User: The target is the LpdD-like chaperone-like domain-containing protein from Bacillota.

Target sequence: MREEIVFTCGEGRLGIQVQAILTGDGVAVFLTGGEKPHVGGVAMSVPRHPRTASGQRPQTWVTPRSGHRDSDVATLVAEQLCRETGCCAAVIAGIHIDRASRQEIDALVQNSLEAARLLADRIKQIVEIEHA

Starting binder: MEIGEMEAELEKLAASMEILRVEFRAVMELLREGKITDKEFDKLAGGKYKEFKKPHKEYKRVSRELERALQ

Advisor: All structures and binding effects discussed here are computed, and none has been measured.

User: The binder's Phe24, in helix 1, rests against the target's Gln125, Ile126 and Ile129. Its Phe52, in helix 2, meets target Glu128, Ile129 and Ala132. Is F24M/F52Y likely to strengthen binding?

Advisor: No, it probably weakens it, and the model finds no reliable placement for the binder. Flexible methionine may cover the isoleucines less well than a ring, or the added hydroxyl may fit poorly, but the two effects can't be separated. The starting design remains the template.

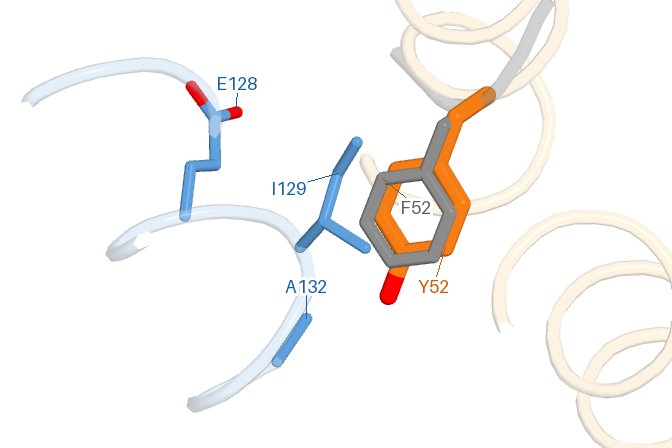
F52Y laid onto the earlier pose near Glu128, Ile129 and Ala132, with the old side chain gray, the new one orange and target residues blue. Only one of the repeated predictions is pictured each time, with dashes for its possible hydrogen bonds; the text goes by what most predictions agree on, which may be fewer bonds.

User: Phe41, in binder helix 2, lies against the target's Arg122. Will F41Y let the binder engage the target more strongly?

Advisor: Yes, far more strongly, by prediction. Tyr41 lies against the same arginine, so the contacts alone don't explain the gain. A ring with a polar tip may suit this charged neighbor better. This design becomes the template.

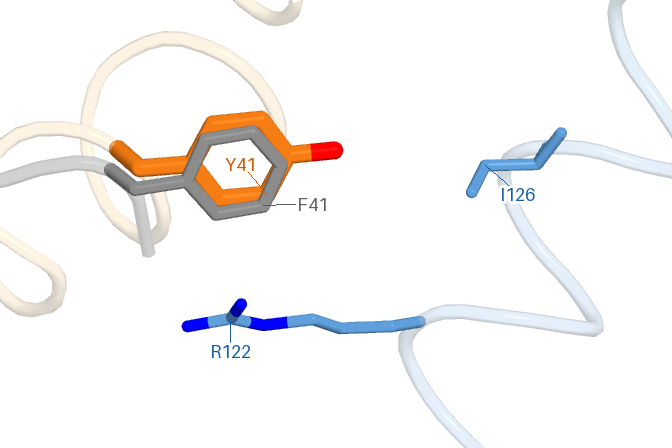
F41Y with target Arg122 and Ile126.

User: Tyr49, in binder helix 2, covers target Gln125, Glu128 and Ile129 and hydrogen-bonds to Glu128. Give me a call on Y49S: keep, cut, or indifferent?

Advisor: Cut; predicted binding worsens. Serine still touches Gln125 and hydrogen-bonds to Glu128, and the binder's Lys53 gains a salt bridge to that glutamate. But the small side chain no longer lies across Glu128 and Ile129, which suggests that a hydroxyl alone can't replace tyrosine.

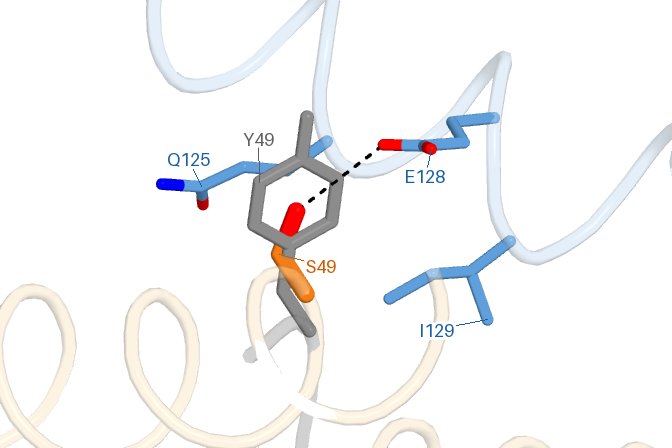
Y49S with target Gln125, Glu128 and Ile129.

User: In binder helix 1, Arg21 leans on target Ile129 and hydrogen-bonds to the backbone of Ile129 and Ala132, while Arg32 forms a salt bridge with target Glu3. Is R21V/R32L likely to strengthen binding?

Advisor: No, it probably weakens it greatly, and no dependable complex emerges. Neither hydrophobic replacement can make arginine's polar interactions, though this design doesn't reveal which loss matters more.

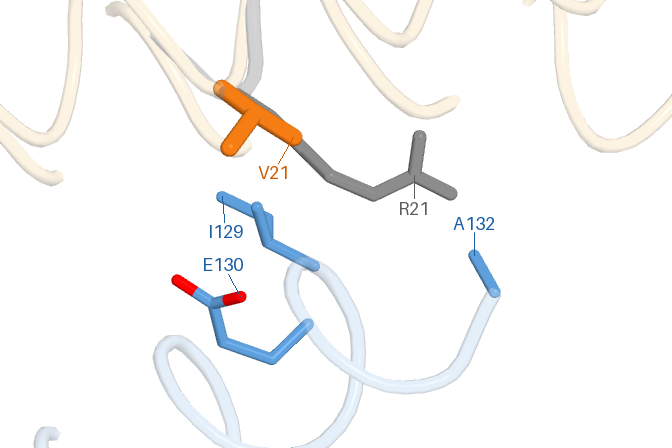
R21V laid onto the earlier pose near target Ile129, Glu130 and Ala132.

User: Met28, in binder helix 1, touches target Ile126, and Glu51, in helix 2, has no lasting contact with the target. Will M28R/E51V let the binder engage more strongly?

Advisor: Yes, more strongly in the model. Arg28 keeps the Ile126 contact and forms salt bridges with target Glu3 and Glu130, while Val51 stays clear of the target. The binder's Arg32 gives up its bridge to Glu3, and its Asp38 reaches target Phe7. Arginine plausibly suits a hydrophobic spot flanked by acids, but this design alone can't assign the credit. Both substitutions enter the template.

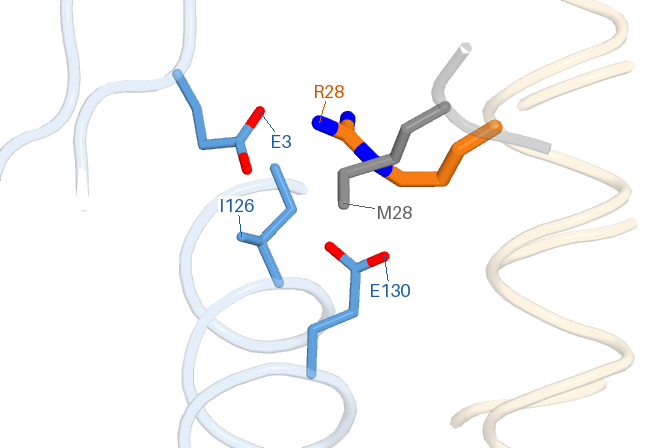
M28R with target Glu3, Ile126 and Glu130.

User: Give me a call on R28M, which replaces that bridging arginine and leaves Val51 in place: keep, cut, or indifferent?

Advisor: Cut; computed binding worsens. Methionine touches the target's Glu3 and Ile126 but can form no salt bridge. Since only position 28 changes, the arginine itself contributes, probably through its charge.

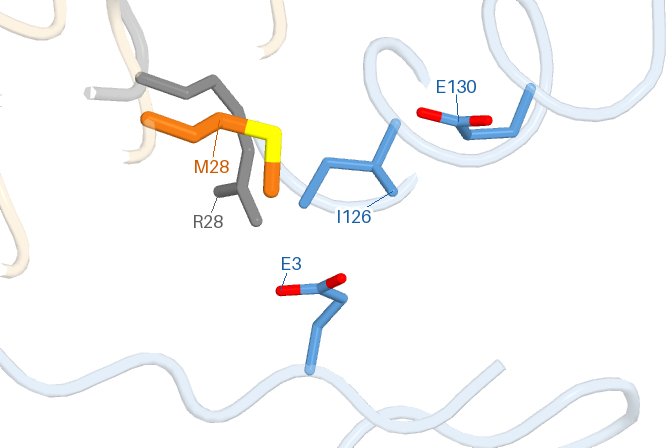
R28M with target Glu3, Ile126 and Glu130.

User: The template's Arg28 still spans target Glu3, Ile126 and Glu130. Is R28P likely to strengthen binding?

Advisor: No, it probably weakens it severely. Pro28 holds no stable contact with the target. Proline also lacks the backbone NH that a helix relies on, so it may distort helix 1 as well.

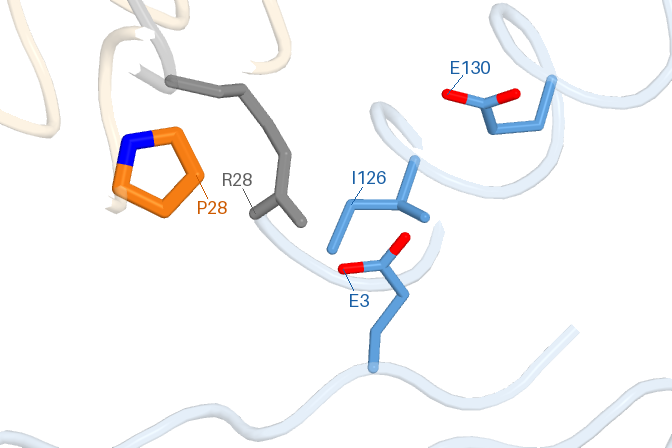
R28P with target Glu3, Ile126 and Glu130.

User: R28V/Y41S changes both that arginine and the binder tyrosine beside target Arg122. Will it let the binder engage more strongly?

Advisor: No, much less strongly by prediction, with the binder's position left uncertain. Valine lacks arginine's reach and charge, and serine offers Arg122 no ring. Both helices presumably lose a foothold, in unknown proportions.

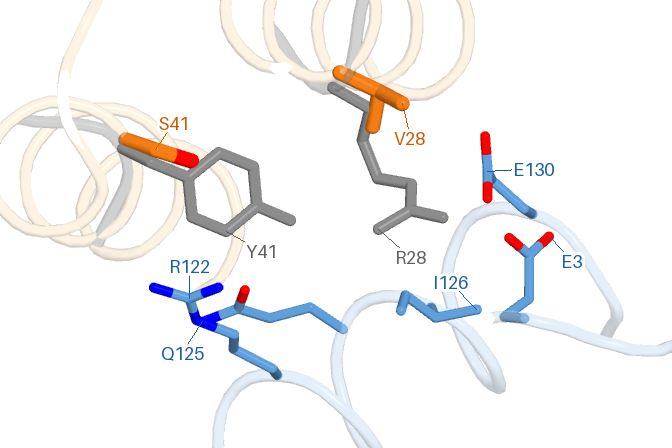
R28V/Y41S laid onto the earlier pose near target Glu3, Arg122, Gln125, Ile126 and Glu130.

User: The binder's Phe24 now contacts target Gln125, Ile126, Ile129 and Glu130, and Leu31, in the same helix, only grazes target Arg122. Give me a call on F24D/L31D: keep, cut, or indifferent?

Advisor: Cut; predicted binding worsens sharply, and the model can't settle on a bound arrangement. Asp24 would put a negative charge against the isoleucines and near Glu130, which is a plausible cause, although Asp31 may share the blame.

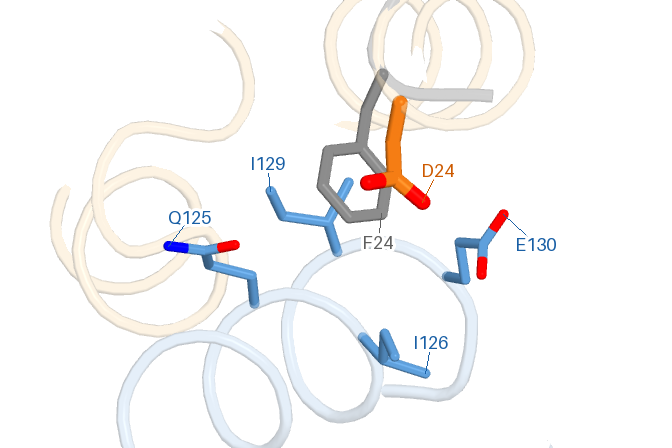
F24D laid onto the earlier pose near target Gln125, Ile126, Ile129 and Glu130.

User: Lys39, in binder helix 2, makes no persistent contact with the target. Is K39R likely to strengthen binding?

Advisor: No, probably neutral. Arg39 doesn't engage the target either, and trading one positive side chain for another outside the interface would be expected to change little. The template keeps lysine.

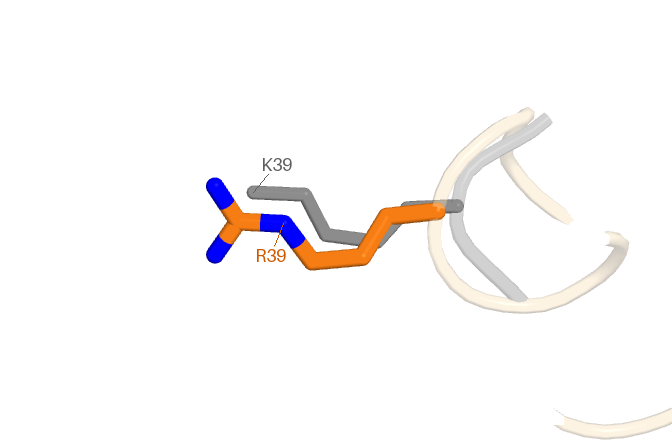
K39R, with no target residue close enough to be drawn.

User: Back to the binder's Leu31, which just brushes target Arg122. Will L31H let the binder engage more strongly?

Advisor: Yes, more strongly in the prediction. His31 itself only skims the target's Val6 and Arg122, but other contacts rearrange. Binder Arg28 and Asp38 gain hydrogen bonds to the backbone of target Glu4 and Thr8, respectively, and binder His56 gains one to Glu128. The salt bridges from Arg28 to Glu130 and from Asp38 to Arg122 disappear. The benefit may be indirect, through better seating against the target's N-terminal strand. His31 joins the template.

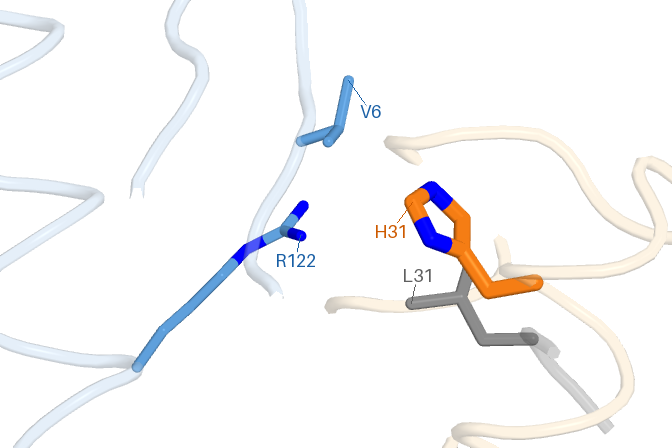
L31H with target Val6 and Arg122.

User: In binder helix 2, Asp42 forms a salt bridge with target Arg122, and Tyr49 covers Gln125, Glu128 and Ile129 while hydrogen-bonding to Glu128. Give me a call on D42Y/Y49L: keep, cut, or indifferent?

Advisor: Cut; modelled binding worsens, and the binder shifts on the target. Tyr42 meets Ile5, Phe7 and Arg122, with a backbone hydrogen bond to the arginine, and Leu49 meets Arg122, Gln125, Ile126 and Ile129. These new contacts apparently don't repay the lost salt bridge and the lost bond to Glu128, though neither substitution can be singled out.

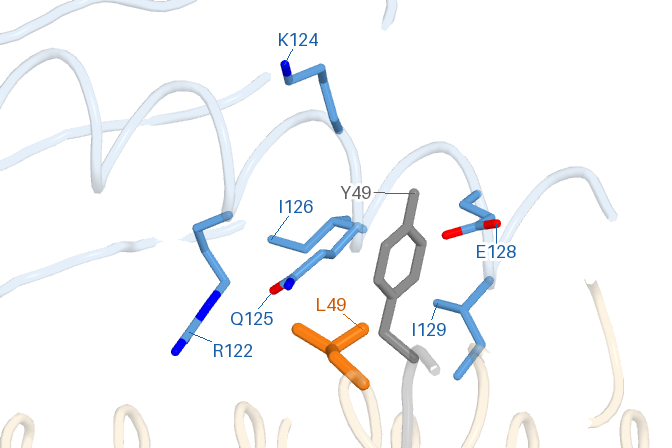
Y49L with target Arg122, Lys124, Gln125, Ile126, Glu128 and Ile129.

User: Is Y49L alone, replacing the same tyrosine but leaving Asp42, likely to strengthen binding?

Advisor: No, it probably weakens it. Leucine still covers the target's Gln125, Glu128 and Ile129 but cannot hydrogen-bond to Glu128. The binder's His56 also loses hold of that glutamate, although Lys53 gains a salt bridge to it. Serine keeps the bond without the bulk and leucine does the reverse, so this position seems to need both.

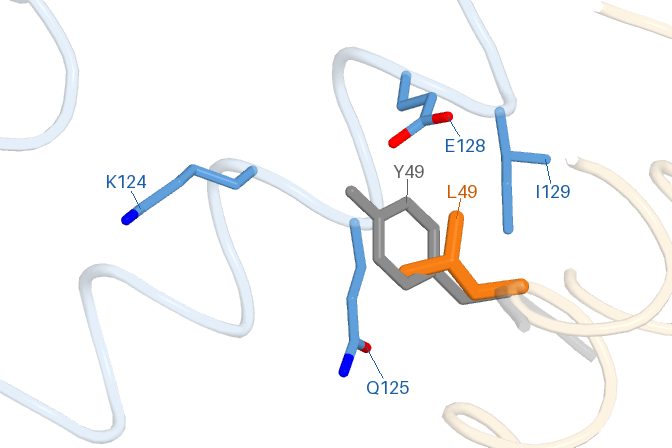
Y49L with target Lys124, Gln125, Glu128 and Ile129.

User: The binder's Arg21 lies along target Ile129 and hydrogen-bonds to the backbone of Ile129 and Ala132. Will R21I let the binder engage more strongly?

Advisor: No, it is predicted to engage far less strongly, and no trustworthy binding geometry appears. Isoleucine's side chain can't donate hydrogen bonds to the backbone oxygens at the end of the target's helix. That loss is the likely cause, and it may also account for the result with R21V/R32L.

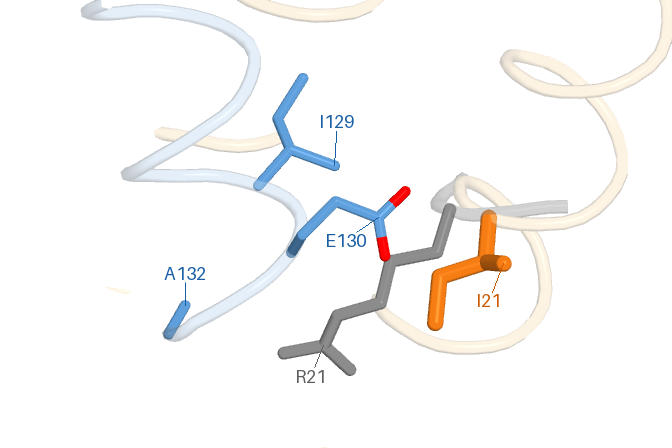
R21I laid onto the earlier pose near target Ile129, Glu130 and Ala132.

User: The template's Arg28 now bridges to target Glu3, hydrogen-bonds to the Glu4 backbone and touches Ile126. Give me a call on R28F: keep, cut, or indifferent?

Advisor: Cut; predicted binding worsens greatly. Phenylalanine reaches Glu3 and Ile126 but makes neither polar interaction. A rigid, nonpolar ring is probably a poor neighbor for the acid and the strand's backbone.

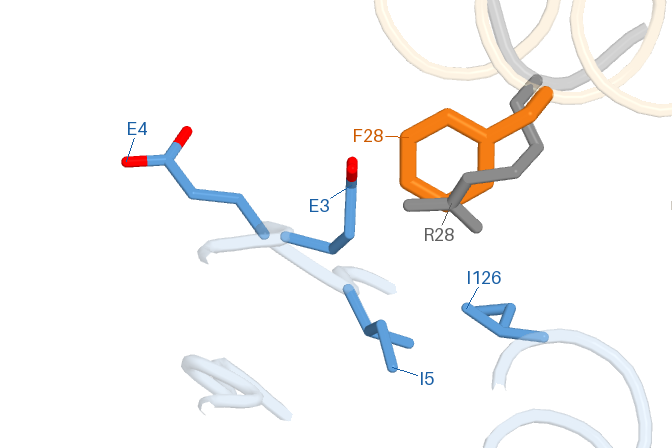
R28F with target Glu3, Glu4, Ile5 and Ile126.

User: Is R28A, at that same arginine between target Glu3, Glu4 and Ile126, likely to strengthen binding?

Advisor: No, it probably weakens it. Alanine is too short to keep any regular contact with the target. Like methionine, it costs less than phenylalanine or proline, perhaps because it removes arginine's interactions without adding an awkward ring or straining the helix.

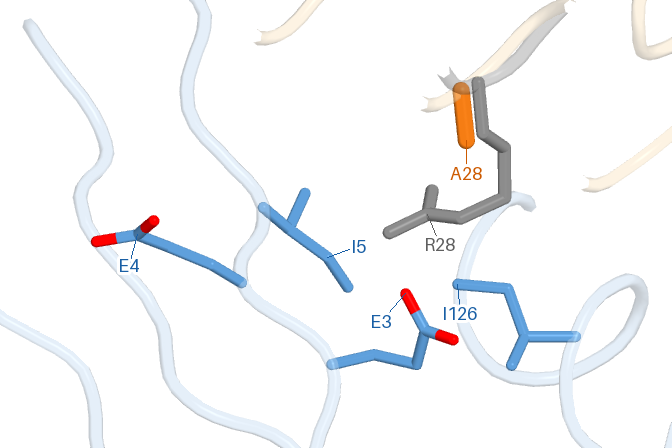
R28A with target Glu3, Glu4, Ile5 and Ile126.

User: Which design is best overall, and what does this target want from a binder?

Advisor: The best carries M28R/L31H/F41Y/E51V. It is predicted to bind far better than the start, with a confidently modelled interface.

Final binder: MEIGEMEAELEKLAASMEILRVEFRAVRELHREGKITDKEYDKLAGGKYKVFKKPHKEYKRVSRELERALQ

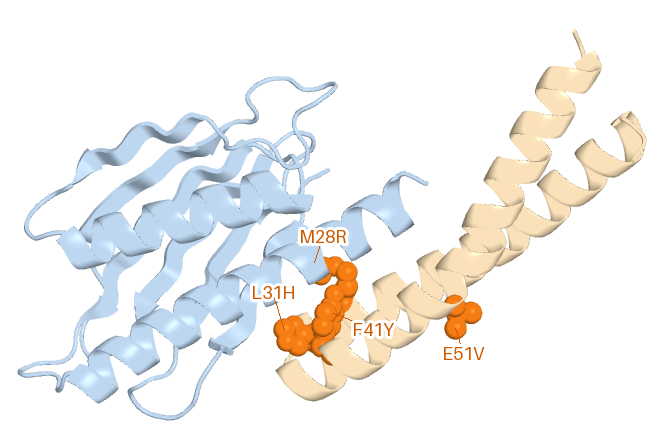
The final complex, with the target pale blue, the binder pale orange and side chains that differ from the start as orange spheres.

The predictions favor a binder that covers Ile126 and Ile129 on the target's C-terminal helix and satisfies the polar groups around them. Binder Phe24 and Phe52 supply aromatic cover, though neither is tested alone. Position 49 favors tyrosine, which both covers Ile129 and hydrogen-bonds to Glu128. Position 21 favors arginine for the backbone at the helix end, and so does position 28, where it links Ile126 to Glu3 and Glu4 on the strand.

Beside the target's Arg122, the predictions prefer tyrosine to phenylalanine at binder position 41 and histidine to leucine at 31. Binder Asp42 pairs with Arg122, Arg25 with Glu130, His56 with Glu128 and Asp38 with the Thr8 backbone, but their individual worth is untested, as is that of Val51.

The predictions argue against nonpolar replacements for Arg21 or Arg28, especially proline or phenylalanine at 28, against giving up either the bulk or the hydroxyl of Tyr49, and, more tentatively, against an acid facing the isoleucines.